Mutations of a minibinder against a DUF3240 domain-containing protein

The target is a DUF3240 domain-containing protein from Pseudomonadota.

Target sequence: MTHDTYLITINVNPALEEAMVDCLLTFETAQGFSSLAVNAHDHRNQGLSVAEQVTGRQRKIRFQMYIDKDDVSSFLTKIKANFAGTGLHYWVVPVLEHGEI

Starting binder sequence: HPPPSELGTEAERRARRAELRAEISALEDELLVIVRKMRAIIRALERSGFDDPELLRELERALAEFLRVKAEYRGLKEELHAVR

Computed backbone of the complex, before any changes:
């Protein structure tokens, strides 16, 4: 099955929230982007505060956006160029259907 | 808006799309520079209580620049879509 739209999710450290917003404002997406605070529970402890190391909980800001399939590669290339080495975690999921009611 | 591309071959369409993508990427870089500039001006205004007329004029000029470049970016994105 071929998909025309992809959902991209990006988790960043809270210190990078503003930089990510600035970067995302340069793009034109059909629906813009959204963000929410999340607690990540994983075993990669690099860059954690003492409190985070004790609790096993990493606070992240999660960004989500819909990107046309033809733009995904260039979008990710730009994100990687702007955030190289920051420990940014992302994934890409095909969208079966999207719209407004 | 310009008419849809009349390029005849797949190779010619692929070349035009690559050219448009490069131009779009350059504009995205330019837009990010302007956004960072506007943020810096806003921070300076916050320290002055938004009472510095020169900083307010500087912010207005940066916004006008952003809008001009954003319009060019939109035009190129529309042209890229038309080549598909």
């Amino acid at each position: 099955m071929t998909h025309d739209t992809y959902l991209i999710t990006i988790n960043v450290n809270p210190a990078l929230e503003e930089a990510m917003v600035d970067c995302l404002l340069t793009f034109e997406t059909a629906q813009g982007f959204s963000s929410l605070a999340v607690n990540a529970h994983d075993h990669r402890n690099q860059g954690l505060s003492v409190a985070e190391q004790v609790t096993g909980r990493q606070r992240k800001i999660r960004f989500q956006m819909y990107i046309d399939k033809d733009d995904v590669s260039s979008f990710l290339t730009k994100i990687k160029a702007n955030f190289a080495g920051t420990g940014l975690h992302y994934w890409v999921v095909p969208v079966l259907e999207h719209g407004e009611i | 808006h310009p008419p849809p591309s009349e390029l005849g071959t797949e190779a010619e369409r692929r070349a035009r799309r690559a050219e448009l993508r490069a131009e779009i990427s350059a504009l995205e870089d330019e837009l990010l520079v302007i956004v960072r500039k506007m943020r810096a001006i806003i921070r300076a205004l916050e320290r002055s209580g938004f009472d510095d007329p020169e900083l307010l004029r500087e912010l207005e000029r940066a916004l006008a620049e952003f809008l001009r470049v954003k319009a060019e970016y939109r035009g190129l994105k529309e042209e890229l879509h038309a080549v598909r």

All structures and binding changes described here are computed predictions, not measurements.

Trial 1. The predicted binding call for Arg21Val/Leu32Ile is a loss. In the binder's first helix, Leu32 rests against target Asp22, Cys23 and Thr26, while Arg21 only grazes target Asp70. The variant cannot be placed reliably on the target. Isoleucine branches closer to the backbone than leucine and may fit this patch poorly, although neither mutation is tested alone. The starting binder remains the working design.

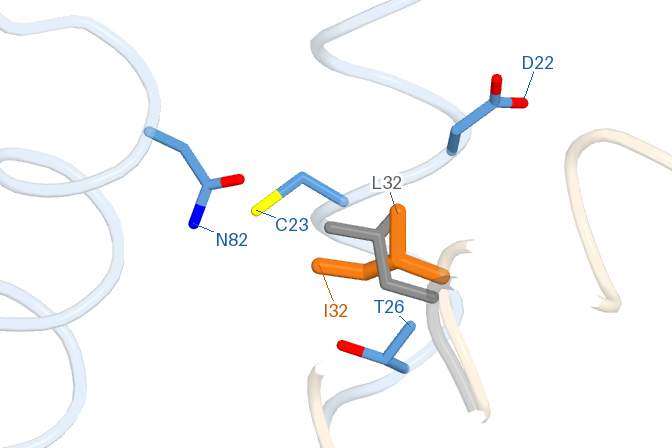
Leu32Ile beside target Asp22, Cys23 and Thr26, with the old side chain in gray, the new one in orange and target residues in blue. In every panel, a dashed line is a polar contact in that particular model; the text counts only contacts that most of the models share.

Trial 2. The model suggests that Ser25Asp/Leu27Ala/Arg43Lys leaves affinity about where it was. Binder Asp25 replaces serine's side-chain hydrogen bond to target Lys78 with a salt bridge and keeps the backbone hydrogen bond. Binder Lys43 preserves the salt bridge to target Glu18, and position 27 makes no lasting contact. These exchanges appear roughly equivalent, and the working design is unchanged.

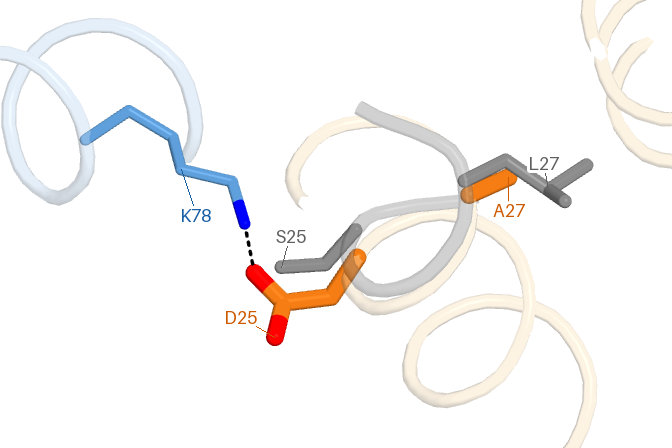
Ser25Asp/Leu27Ala, shown with target Lys78.

Trial 3. The Asp29Trp/Leu32Ser/Val35His variant is predicted to engage the target less strongly than the working design and is set aside. Binder Asp29 ordinarily pairs with target Lys78, while Leu32 and Val35 both lie against target Asp22. No dependable complex emerges, possibly because the variant removes a charge pair and makes two nonpolar contact residues polar.

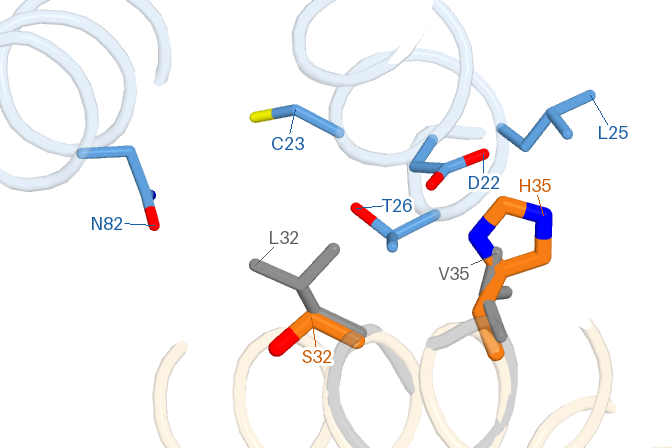
Leu32Ser/Val35His overlaid on the earlier design's pose, near target Asp22, Cys23 and Thr26.

Trial 4. Glu28Gln/Lys77Leu is annotated as probably a far better binder and becomes the working design. Binder Gln28 gives up the salt bridge to target Lys78 but still lies against Phe27 and Lys78, and it now touches target Thr26 and hydrogen-bonds to its backbone. An amide can donate a hydrogen bond where a carboxylate cannot, which may suit this site. In the second helix, Leu77 trades a salt bridge with target Asp71 for packing against target Glu28. Binder His81 now hydrogen-bonds to that Asp71, binder Tyr73 reaches target Phe27, and binder Lys70 loses its salt bridge to target Glu28. The gain cannot be divided between the two mutations.

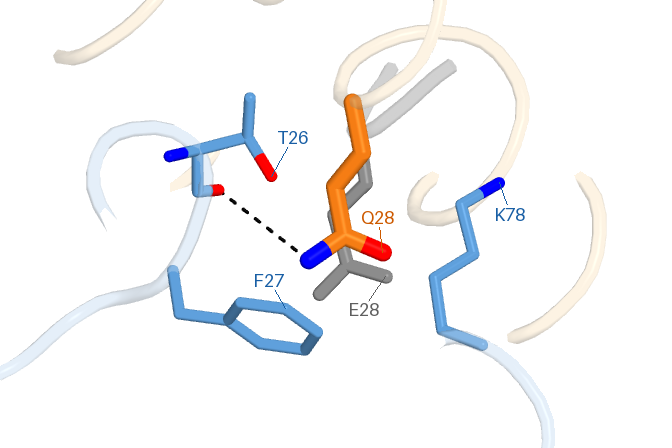
Glu28Gln beside target Thr26, Phe27 and Lys78.

Trial 5. Asp29Leu/Leu32Ile/Leu77Lys is expected to make a much looser binder and is not kept. It removes a salt bridge to target Lys78, reshapes the side chain facing target Asp22 and Thr26, and withdraws the new leucine from target Glu28. The model finds no convincing binding mode, and any of the three changes could contribute.

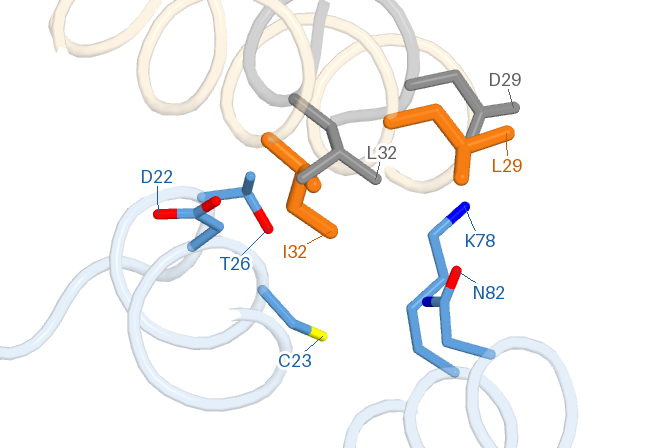
Asp29Leu/Leu32Ile overlaid on the earlier design's pose, near target Asp22, Thr26 and Lys78.

Trial 6. Against the target, Arg21Lys/Phe66Gly/His81Phe is predicted to perform far worse than the working design. Binder Arg21 and Phe66 only brush target Ser74 and Leu25, respectively, but His81 makes a hydrogen bond to target Asp71 that phenylalanine cannot supply. Glycine may also destabilize the second helix. The variant's placement is too uncertain to distinguish these explanations.

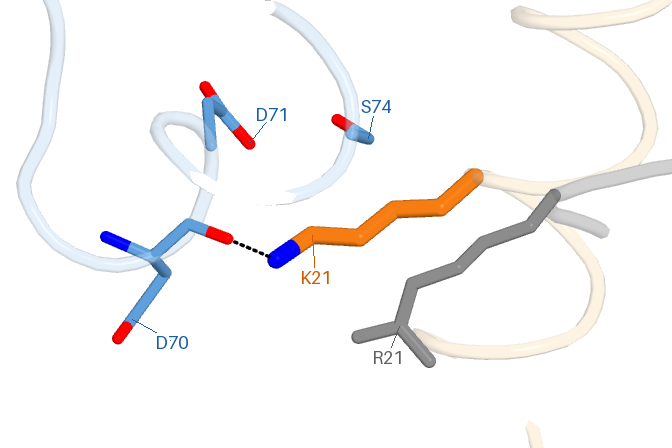
Arg21Lys near target Asp70, Asp71 and Ser74.

Trial 7. The computed binding call for Lys70Arg/Tyr73Arg is a large loss. Binder Lys70 hydrogen-bonds to the target backbone at Leu25 and Phe27, while Tyr73 covers target Phe27 and Glu28 and bonds to the latter's backbone. The variant has no trustworthy pose, perhaps because this stretch cannot accommodate two bulky, charged guanidinium groups.

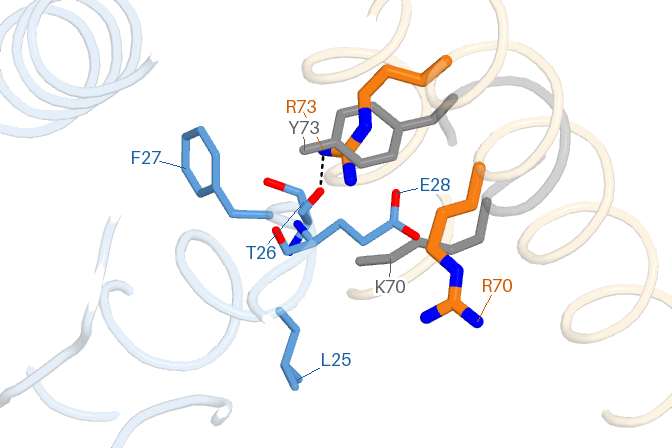
Lys70Arg/Tyr73Arg beside target Leu25, Thr26, Phe27 and Glu28.

Trial 8. The model suggests that Ser25Asp/Gln28Glu leaves affinity far lower than before. The variant lacks the amide that bonds to the backbone of target Thr26, and it does not dock reliably. Since Asp25 is tolerated in trial 2, losing Gln28 is the likelier cause, although the surrounding binder sequence differs between the two trials.

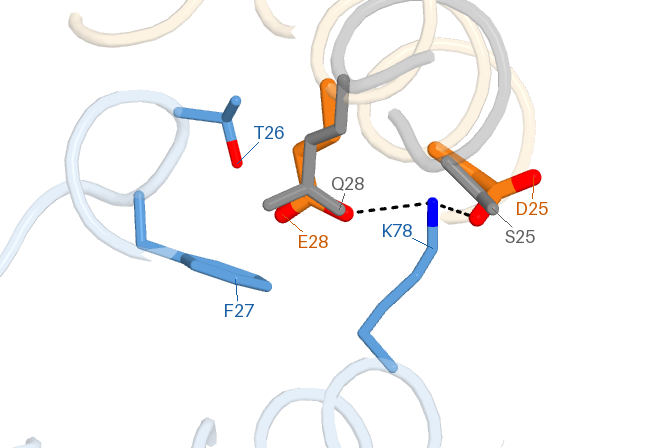
Ser25Asp/Gln28Glu near target Thr26, Phe27 and Lys78.

Trial 9. The Ser25Asp/Leu32Asn/Val35Arg variant is modelled as engaging the target much less strongly than the working design. Binder Leu32 and Val35 provide a nonpolar surface against target Asp22, Leu25 and Thr26. A polar amide and a long, charged arginine plausibly disrupt that fit, though their own contacts are unresolved.

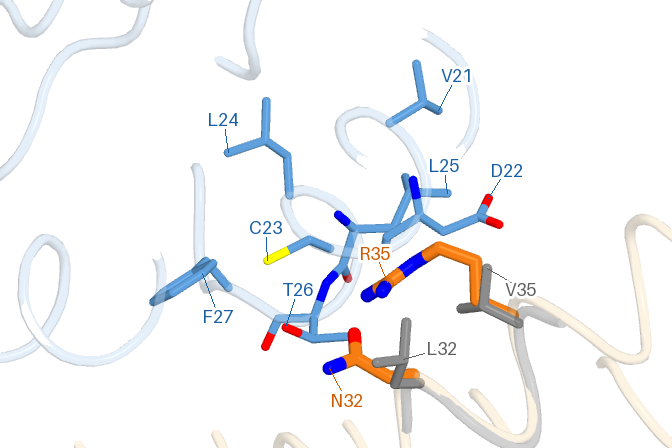
Leu32Asn/Val35Arg overlaid on the earlier design's pose, along target Val21 to Phe27.

Trial 10. Arg13Tyr/Val35Ala is predicted to be a better binder and is carried forward. Binder position 13 has no persistent contact before or after. Ala35 stays against target Asp22 but releases target Leu25, which binder Phe66 now contacts more fully, and binder His81 gains packing against target Asp68. The smaller side chain at position 35 may let the second helix settle closer.

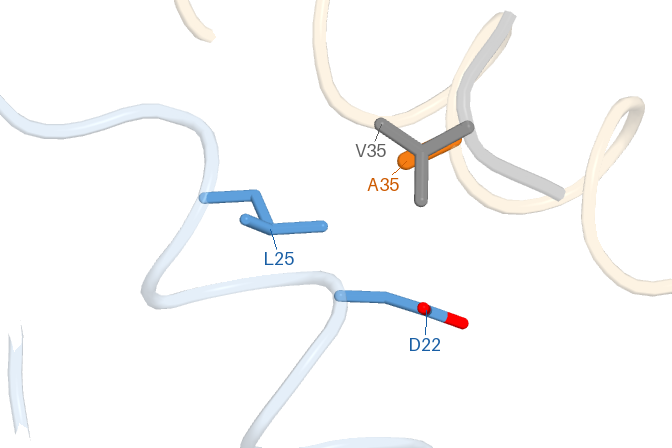
Val35Ala beside target Asp22 and Leu25.

Trial 11. Phe66Trp/Arg84Lys is expected to bind far more loosely than the working design. The larger Trp66 only skims target Leu25. Lys84 keeps the salt bridges to target Asp68 and Asp70 but loses arginine's packing against Asp70, and binder His81 no longer rests on Asp68. Binder Lys70 regains its salt bridge to target Glu28, so the decline seems to reflect poorer packing more than lost charge pairing.

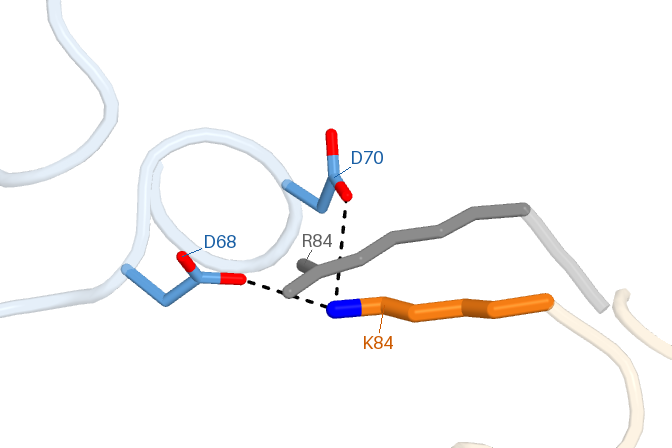
Arg84Lys beside target Asp68 and Asp70.

Trial 12. In the model, Arg39Leu/Phe66Met/Arg84Phe performs far worse than the working design. Binder Arg39 pairs with target Glu18 and Asp22, and Arg84 with target Asp68 and Asp70. Nonpolar replacements cannot form these salt bridges, and methionine removes the ring facing target Leu25. Together these changes may explain why no clear pose is found.

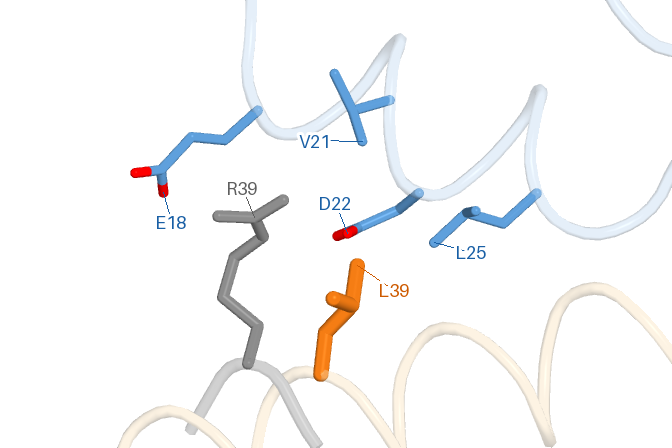
Arg39Leu near target Glu18, Val21, Asp22 and Leu25.

Trial 13. The predicted binding call for Tyr73Arg/Val83Ile is a large loss. Binder Val83 makes no steady contact, whereas Tyr73 lies across target Phe27 and Glu28. As in trial 7, a variant carrying Arg73 cannot be positioned with confidence, which suggests that arginine suits this site poorly despite the nearby acid.

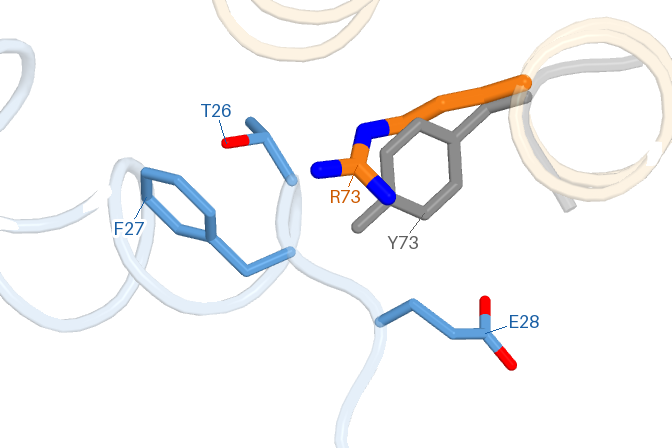
Tyr73Arg beside target Thr26, Phe27 and Glu28.

Trial 14. The model suggests that Phe66Gln/Arg84Val leaves affinity much lower than before. Glutamine offers target Leu25 a polar partner in place of a ring, and valine has no charge to pair with target Asp68 and Asp70. The bound arrangement is uncertain, so the two effects cannot be separated.

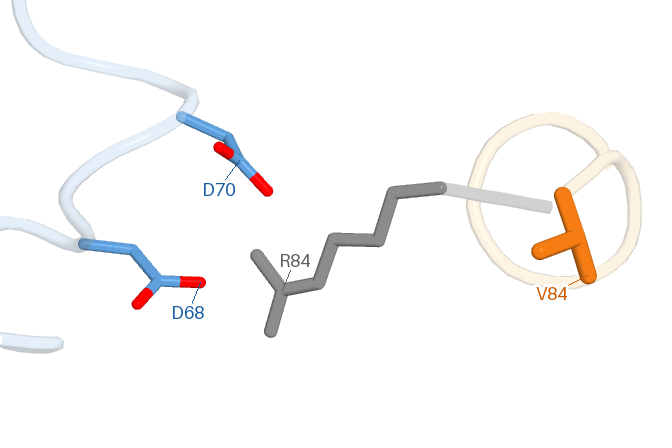
Arg84Val near target Asp68 and Asp70.

Trial 15. The Arg17Asn/Ile42Val/Tyr73Ile variant is predicted to engage the target more strongly and becomes the working design. Binder positions 17 and 42 have no lasting contacts. Ile73 loses tyrosine's packing and backbone hydrogen bond, only grazing target Thr26 and Glu28, and binder Arg39 loses its packing against target Asp22. However, binder Arg21 now lies against target Asp71, forms a salt bridge with it and hydrogen-bonds to target Ser74. These indirect gains may outweigh the losses, but which mutation produces them is unclear.

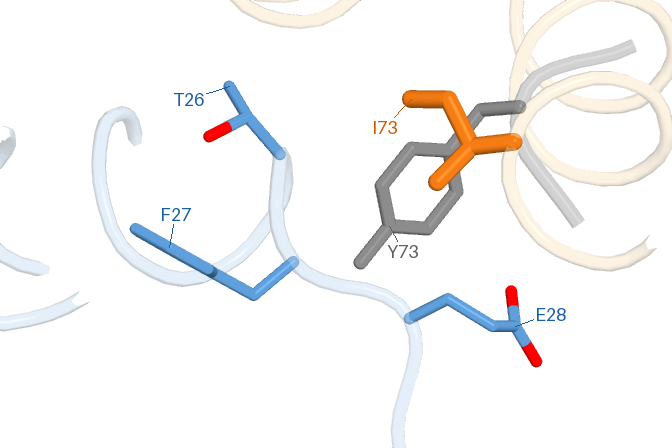
Tyr73Ile beside target Thr26, Phe27 and Glu28.

Trial 16. Arg21Tyr/Ser25Tyr/Leu32His is computed to be a far worse binder. It removes the new salt bridge to target Asp71, puts a large ring where serine bonds to target Lys78, and replaces the leucine facing target Asp22 and Thr26. Crowding and lost contacts could both account for the absence of a credible complex.

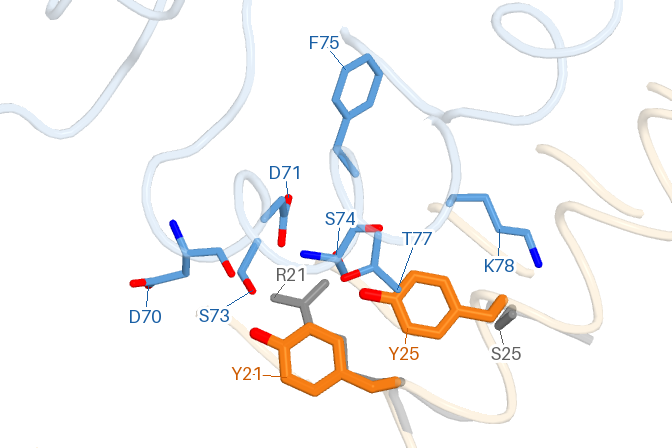
Arg21Tyr/Ser25Tyr overlaid on the earlier design's pose, near target Asp70, Asp71, Ser74 and Lys78.

Trial 17. Gln28Arg/Asp29Leu/Leu77Gln is expected to make a much looser binder than the working design. Target Lys78 loses its acidic partner, binder Asp29, and would face a positive arginine at position 28. The leucine against target Glu28 also gives way to a polar residue. Charge repulsion is a plausible contributor, but there is no reliable pose to confirm it.

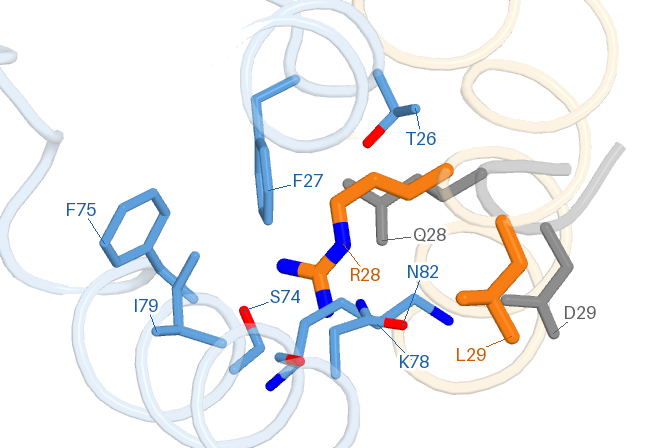
Gln28Arg/Asp29Leu overlaid on the earlier design's pose, near target Thr26, Phe27 and Lys78.

Trial 18. Against the target, Gln28Glu/Ala35Val/Arg57Ala is predicted to perform worse than the working design. Binder Glu28 recovers its salt bridge to target Lys78, and position 57 makes no steady contact. Val35 again touches target Leu25 while binder Phe66 loses that contact, reversing the exchange in trial 10 and suggesting that the two compete for it. Binder Arg84 also loses its salt bridge to target Asp68.

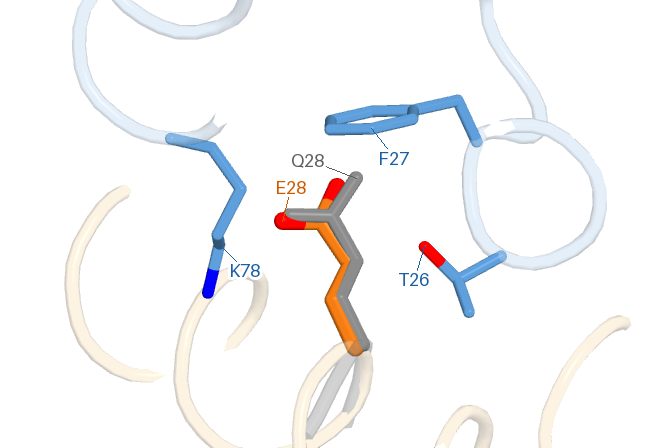
Gln28Glu beside target Thr26, Phe27 and Lys78.

Trial 19. The computed binding call for His1Gly/Leu31Ala/Val33Pro is a gain, and all three mutations are kept. Binder Ala31 still meets target Thr26, positions 1 and 33 have no persistent contacts, and binder Ile73 now rests against target Glu28. Proline may bend the first helix and adjust the fit, but the contacts do not clearly explain the gain.

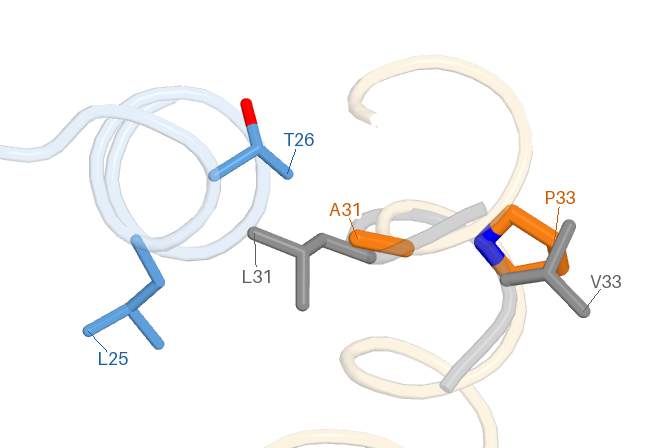
Leu31Ala/Val33Pro, shown with target Leu25 and Thr26.

The design from trial 19 is the best overall, with a confidently modelled interface and far better predicted binding than the starting binder. It carries His1Gly/Arg13Tyr/Arg17Asn/Glu28Gln/Leu31Ala/Val33Pro/Val35Ala/Ile42Val/Tyr73Ile/Lys77Leu.

Final binder sequence: GPPPSELGTEAEYRARNAELRAEISALQDEALPIARKMRAIVRALERSGFDDPELLRELERALAEFLRVKAEIRGLLEELHAVR

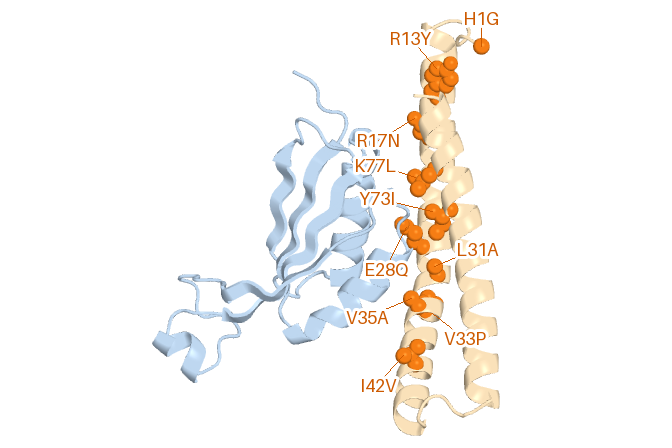
The final complex, with the target in pale blue, the binder in pale orange and side chains that differ from the start as orange spheres.

The predictions favor a binder with a close-fitting, largely uncharged center flanked by charge pairs. Along target Asp22 to Phe27, they favor a neutral amide at binder position 28, leucine at 32, a small side chain at 35 and phenylalanine at 66, with alanine sufficient at 31. Around target Glu28, binder Ile73 and Leu77 supply nonpolar packing, while Lys70 and Arg74 supply salt bridges, and Lys70 also bonds to the nearby target backbone. The target's other acids are met by basic binder residues: Arg39 and Arg43 at the Glu18 and Asp22 patch, Arg84 at Asp68 and Asp70, and Arg21, helped by His81, at Asp71. Target Lys78 takes an acid at binder position 29 and a small polar residue at 25.

The predictions disfavor a charge of either sign at binder position 28, arginine at 73, bulk at 35 and removal of the flanking charges. Every variant that replaces binder Leu32 or Phe66 also fares worse. Because all mutations are tried in combination, these preferences for individual positions remain inferences.